# Nanobody mutations against a beta-propeller protein from Streptosporangium fragile

Target, possibly one domain of the full protein: DPHAFLYWAKTGTAVLPLTTRSDTEHAGGALVLKIDDFTITKTGTIAHPEFTFKQPRNTYSGPSSIVPDIRRSIVIGDSLWTVSDFGLKVSDMNTLADQAWIPFPETP

Starting nanobody: DVQLVESGGGLVQAGGSLGLSCAASGTDLSYDAVGWYRQAPGKQREMVATSLPRRITYYADSAKGRFTISRDNAKNTVYLQMNSLKPEDTAVYYCNYQKPRMSGGTDDYWGQGTQVTVSS

Folding the sequences together gives this model.
Amino acid sequence: DPHAFLYWAKTGTAVLPLTTRSDTEHAGGALVLKIDDFTITKTGTIAHPEFTFKQPRNTYSGPSSIVPDIRRSIVIGDSLWTVSDFGLKVSDMNTLADQAWIPFPETP
Amino acid sequence: DVQLVESGGGLVQAGGSLGLSCAASGTDLSYDAVGWYRQAPGKQREMVATSLPRRITYYADSAKGRFTISRDNAKNTVYLQMNSLKPEDTAVYYCNYQKPRMSGGTDDYWGQGTQVTVSS
Repeated sequence: DPHAFLYWAKTGTAVLPLTTRSDTEHAGGALVLKIDDFTITKTGTIAHPEFTFKQPRNTYSGPSSIVPDIRRSIVIGDSLWTVSDFGLKVSDMNTLADQAWIPFPETP
Repeated sequence: DVQLVESGGGLVQAGGSLGLSCAASGTDLSYDAVGWYRQAPGKQREMVATSLPRRITYYADSAKGRFTISRDNAKNTVYLQMNSLKPEDTAVYYCNYQKPRMSGGTDDYWGQGTQVTVSS
């Protein structure tokens, strides 16, 4: 989804959405890169909390785990805020250390 | 101190209906995954239905069309309405709550279970 891509020129930070899908998994997330004139280096990855459906195989046709897709990202101060359908995650922009998870409640 | 208390189990004739409830305390269910699992004698525990926030639901193939999971977030309670019950639905039904950790992973919480017995 191109709308989830972020380039923050002040620090050369790029955030690219990633999704891996299979019969048993949906694994969303974001790759964080540092870009300068001559190099691209990986800072790390960001993932929102996983939901799992613990069970023996083949008792239903859906996935056994879901890590939500990252829909948007934005820089606020020295923090990277990522948005999924289930909440906001705040990470240190340089180290990617977790700072907060702010879940969205069930819509009435 | 998260607690989950199931109720509503019992004996019912095949073709009948039964509603299960799971009341939670020590947490707010509205943000996280909650679901129903069941275990029949000699079998592994299996997912029956799971509710995620934003009205997203998953059902085991054996439950689709017959069972409905729902939430009442004001009462901090999750429900399983079971219709068209069959003898093979006989099992102990457990409520499950998954709370994400900031450090990664999830913590699982389980209720004590409620017995559902479907007679032919």

The site combines an aromatic loop region (target Phe51, Phe53, Tyr60 and Phe86), the charged target Lys54, and a C-terminal stretch around target Glu106. All complexes here are modeled, and the binding outcomes are predictions drawn from them, not measurements. Each round mutates the parent, the best design so far.

## CDR1 and CDR2 at target Glu106

Round 1. The predicted outcome of Ser30Val+Arg54Leu is a large loss of binding. In the parent, both binder residues hydrogen-bond through their backbones to target Glu106, and Arg54 also bonds to the backbone of target Asp85. Leucine lacks arginine's polar group, which may matter, but the variant cannot be placed reliably.

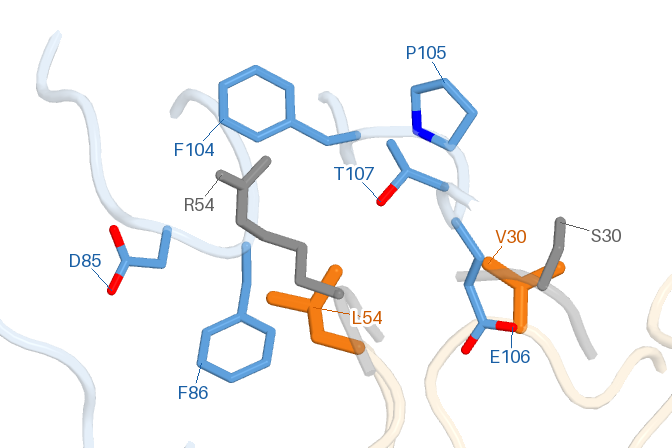
Arg54Leu+Ser30Val near target Asp85 and Glu106, with old side chains gray, new ones orange and target residues blue. Throughout, dashed lines are the polar contacts of just the one model drawn; some don't hold up in repeat predictions, and the text doesn't count them.

Round 2. In this binder, Arg55Lys+Tyr59Phe leaves predicted binding about the same. Binder Lys55 keeps the positive charge and the backbone hydrogen bond to target Glu106, while Phe59, like the tyrosine, only grazes target Tyr60. Binder Met47 loses its backbone bond to target Gln55 at no evident cost.

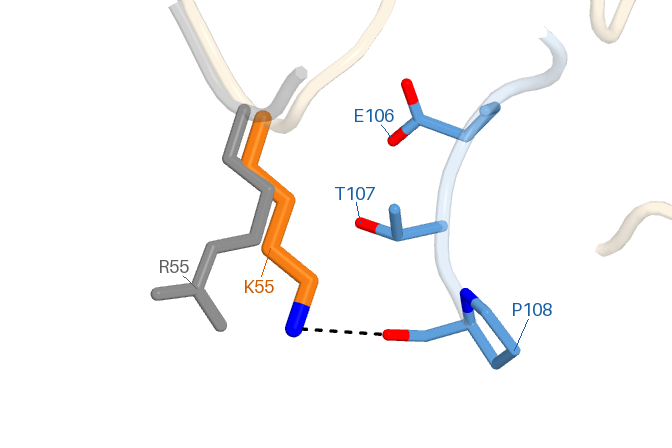
Arg55Lys beside target Glu106, Thr107 and Pro108.

Round 3. With Ser30Gly+Tyr59Phe, the binder is expected to bind much as before. Its residue 30 bonds to target Glu106 backbone to backbone, which glycine does too, so the serine hydroxyl seems dispensable. The starting design remains the parent.

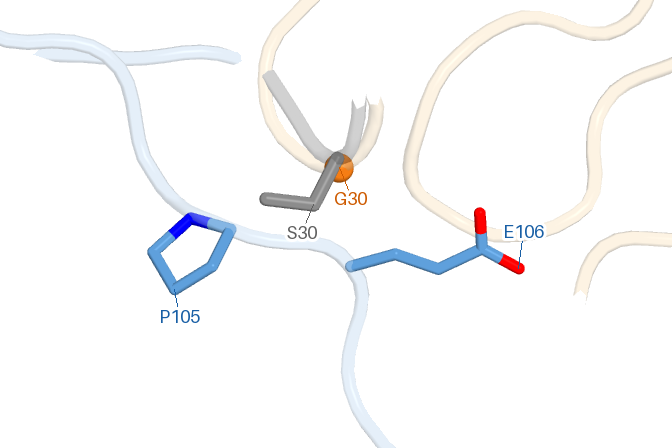
Ser30Gly beside target Pro105 and Glu106.

## CDR3 near target Asp98 and Lys54

Round 4. Asp32Asn+Met102Ile makes the binder superior to the parent in predicted binding. Binder residue 32 has no stable target contact in either form. Binder Met102 rests against target Asp98 and Ala100, whereas the shorter, branched isoleucine only brushes Asp98. These contacts do not explain the gain. Both mutations carry forward.

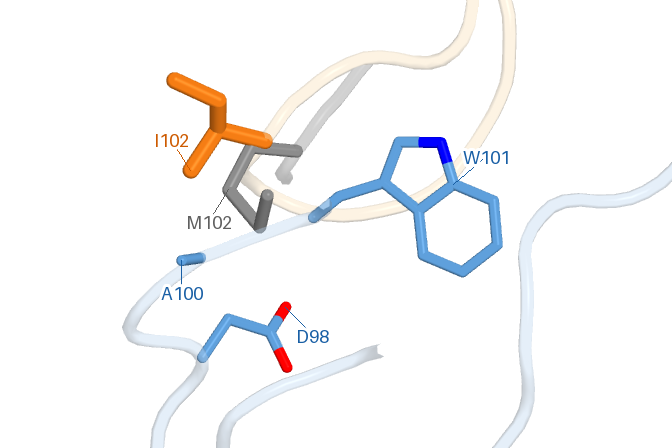
Met102Ile with target Asp98, Ala100 and Trp101.

Round 5. The computed outcome of Tyr59Met+Gln98Arg is a large loss. Binder Arg98 keeps glutamine's hydrogen bond to the target Thr52 backbone but brings a positive charge near target Lys54, which loses its hydrogen bond and packing with binder Tyr37. Repulsion is plausible, though binder Met59, still marginal to the interface, may contribute.

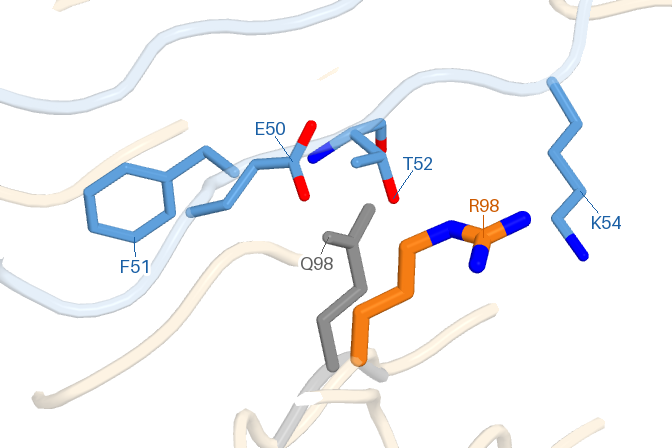
Gln98Arg near target Thr52 and Lys54.

Round 6. Tyr59Gly+Gly104Arg sharply reduces predicted binding. The parent's Tyr59 and Gly104 merely skim target Tyr60 and Asp98, respectively, and the variant has no dependable pose. Adding one glycine and removing another could alter the backbone shapes the binder prefers.

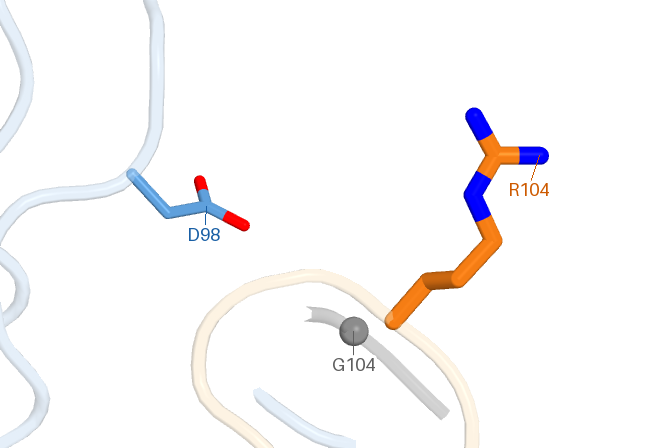
Gly104Arg, overlaid on the parent's pose, near target Asp98.

## The aromatic patch and its rim

Round 7. With Thr50Lys+Tyr58Ile, the binder is predicted to bind far less readily. In the parent, both residues lie against target Phe53, and Tyr58 also meets target Tyr60, Pro63 and Ile66. No reliable complex emerges; an added charge and a lost ring probably suit this hydrophobic patch poorly.

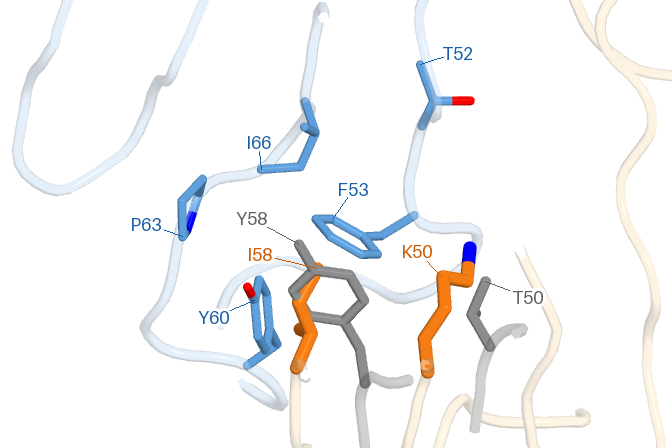
Tyr58Ile+Thr50Lys with target Phe53, Tyr60, Pro63 and Ile66.

Round 8. Pro53Arg+Thr106Leu makes the binder far inferior to the parent in modeled binding, with no settled pose. Binder Pro53 sits against target Phe86, while binder Thr106 hardly reaches target Glu50. Replacing proline may cost both nonpolar packing and loop rigidity, though its share is not isolated.

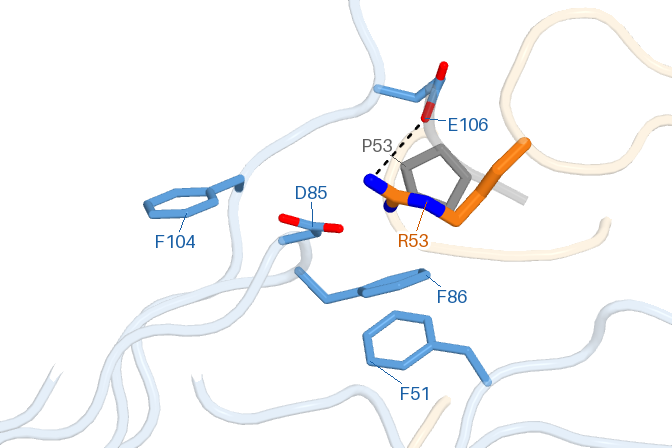
Pro53Arg near target Phe51, Phe86 and Glu106.

Round 9. The predicted outcome of Ser30Pro+Gly104Val is a loss. Binder Pro30 retains the backbone bond to target Glu106 and adds packing there and on target Pro105, while binder Val104 loses glycine's faint contact with target Asp98. The contacts offer little explanation; both new residues restrict the backbone and may strain their loops.

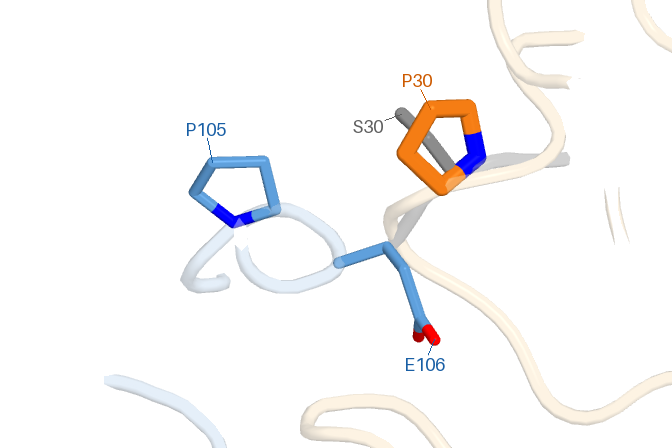
Ser30Pro beside target Pro105 and Glu106.

Round 10. Arg55Asn+Tyr58Trp greatly reduces computed binding. Binder Trp58 meets the same target residues as tyrosine, but Asn55 loses arginine's hydrogen bonds to target Glu106 and the target Pro108 backbone. The lost bonds, the bulkier ring or both could be responsible.

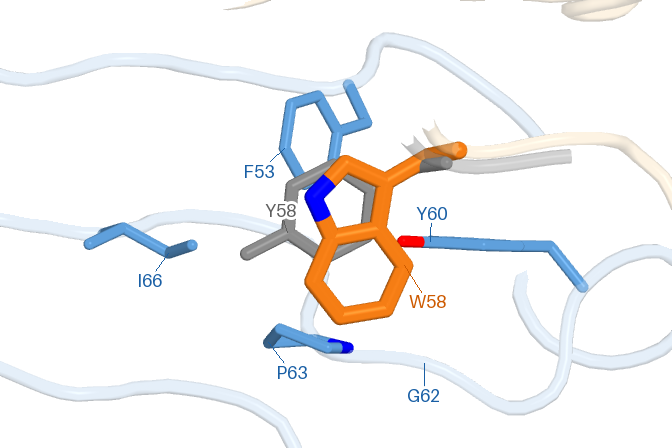
Tyr58Trp with target Phe53, Tyr60, Pro63 and Ile66.

Round 11. Carrying Tyr58Arg+Thr106Asp, the binder is expected to bind far less readily. Binder Arg58 still reaches target Phe53 and Tyr60 but gives up Pro63 and Ile66, suggesting that a flexible, charged chain covers this surface less well than tyrosine. Binder Asp106 only skirts target Thr52 and Lys54, and binder Leu52 shifts from target Phe86 to Phe53.

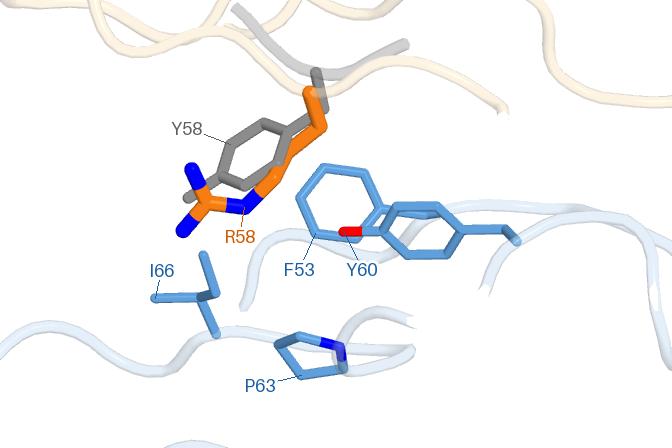
Tyr58Arg with target Phe53, Tyr60, Pro63 and Ile66.

Round 12. Ser30Asp+Tyr58Trp leaves the binder far inferior to the parent in predicted binding, with no trustworthy pose. Binder Asp30 would put a negative charge beside target Glu106, serine's backbone partner. Tryptophan has now fared badly alongside different mutations, so aromatic character alone may not suffice at binder position 58.

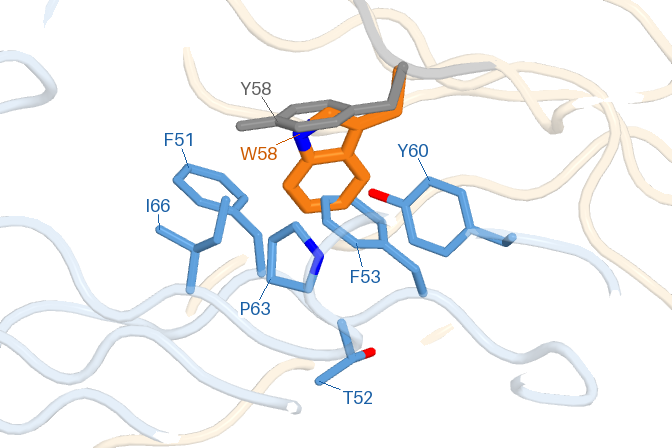
Tyr58Trp, overlaid on the parent's pose, near target Phe53, Tyr60, Pro63 and Ile66.

Round 13. The modeled outcome of Ala33Leu+Tyr59Asn is a large loss. Binder Leu33 keeps alanine's contact with target Phe51 and adds Phe53, while binder Asn59 still only grazes target Tyr60. Nothing in these contacts accounts for the drop. Leucine may crowd the patch, or the ring at position 59 may support the nanobody's own structure.

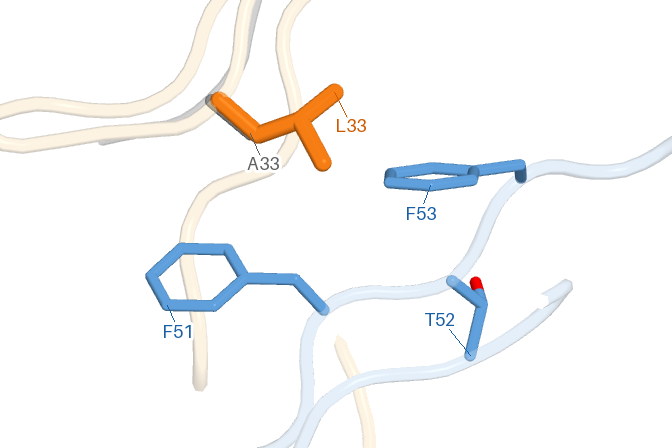
Ala33Leu beside target Phe51 and Phe53.

Round 14. Tyr31Gln+Tyr58Ser strongly reduces predicted binding, and the binder's placement becomes uncertain. The parent's Tyr31 lies along target Pro103, Phe104 and Pro105, and its Tyr58 covers the patch around target Phe53. Smaller polar side chains probably cannot replace those broad ring contacts.

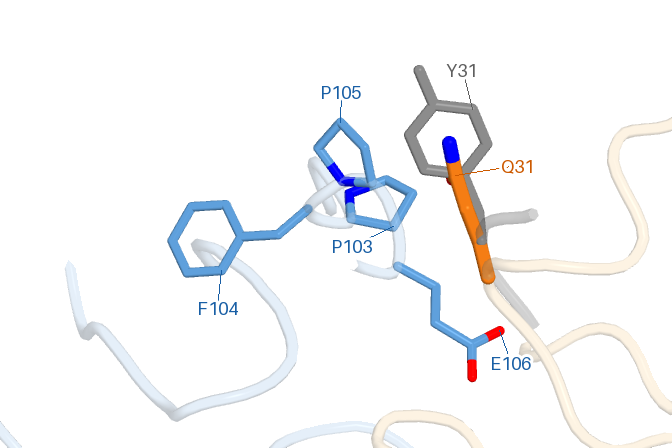
Tyr31Gln with target Pro103, Phe104 and Pro105.

Round 15. With Pro53Thr+Ile102Phe, the binder is predicted to bind far less readily, and no convincing complex forms. Threonine removes the rigid binder ring next to target Phe86, while phenylalanine adds bulk where isoleucine just reaches target Asp98. Either could disturb the fit.

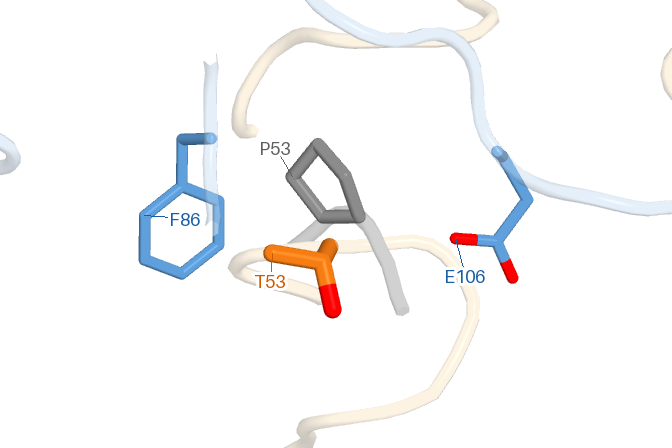
Pro53Thr, overlaid on the parent's pose, near target Phe86 and Glu106.

Round 16. Leu52Tyr+Tyr58Arg makes the binder far inferior to the parent in computed binding, with no clear pose. Binder Leu52 nestles against target Phe51 and Phe86, where tyrosine may be too large, and arginine again replaces the ring facing target Phe53 and Tyr60. The round 4 design is still the parent.

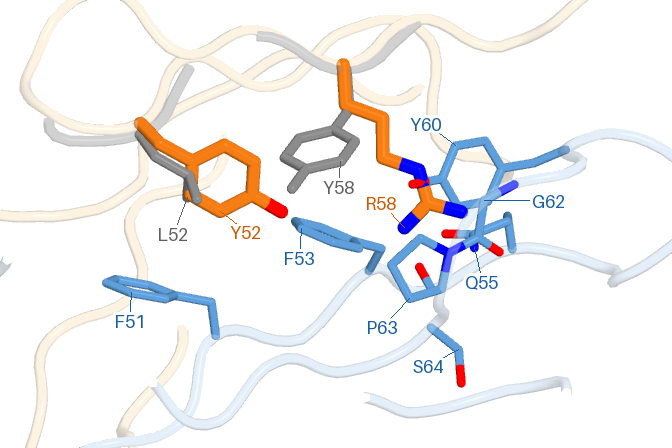
Tyr58Arg+Leu52Tyr, overlaid on the parent's pose, near target Phe51, Phe53 and Tyr60.

Round 17. The predicted outcome of Leu52Ile+Pro100Ala is a large improvement. Binder Ile52 keeps target Phe51 but releases Phe86, and binder Ala100 contacts target Pro49 as proline did. Binder Pro53 gains target Phe51. Binder Ser30 and Tyr31 now lean on target Glu106, giving up serine's backbone bond and tyrosine's contacts with target Phe104 and Pro105. A reshaped hydrophobic side chain or a freer CDR3 may let the loops settle better, but neither mutation is tested alone. Both are kept.

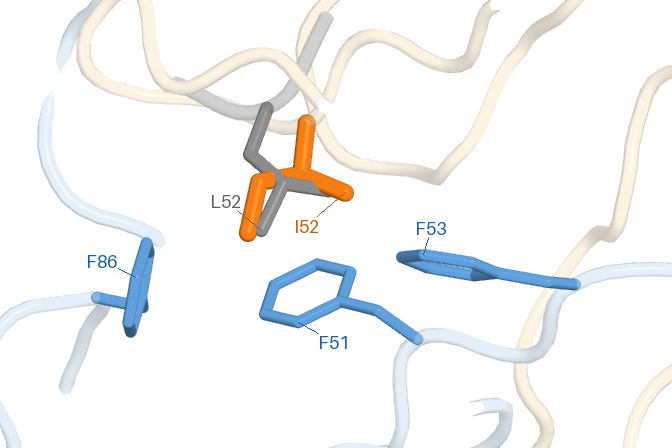
Leu52Ile with target Phe51, Phe53 and Phe86.

## The whole interface

The best design carries Asp32Asn+Leu52Ile+Pro100Ala+Met102Ile. It is predicted to bind far better than the start, through a confidently modeled interface.

Final nanobody: DVQLVESGGGLVQAGGSLGLSCAASGTDLSYNAVGWYRQAPGKQREMVATSIPRRITYYADSAKGRFTISRDNAKNTVYLQMNSLKPEDTAVYYCNYQKARISGGTDDYWGQGTQVTVSS

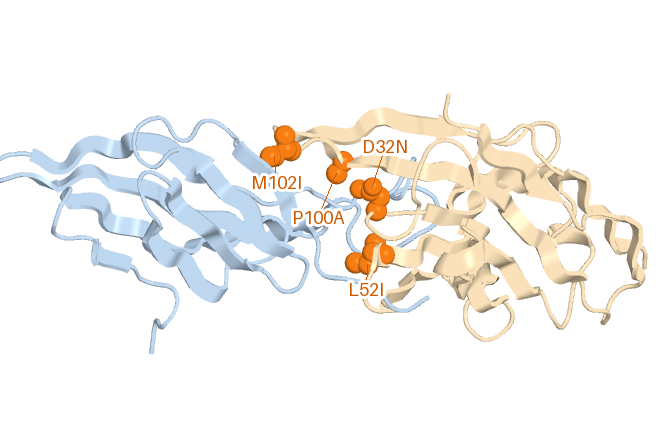
The final complex, with the target pale blue, the binder pale orange and the mutated side chains as orange spheres.

The predictions favor compact side chains against the target's aromatic patch: binder Ala33, Ile52 and Pro53 on target Phe51, Pro53 also on target Phe86, and binder Thr50 on target Phe53. They favor tyrosine at binder position 58, covering target Phe53, Tyr60 and Ile66. Every replacement there accompanies a large predicted loss.

Around this core, the favored design holds target Glu106 with binder Ser30, Tyr31 and Arg54, and target Lys54 with binder Tyr37, Trp110 and a salt bridge from Asp108. In CDR3, the small Ala100 meets target Pro49, while the aliphatic Ile102 now lies against target Lys89, Asp98, Ala100 and Trp101.

The predictions disfavor new charges on the aromatic patch, like charges beside target Lys54 or Glu106, and large rings at binder positions 52 and 102. They also disfavor losing binder Gly104 or the ring at binder position 59, despite their sparse contacts. Because all mutations come in pairs, these single-position preferences remain inferences.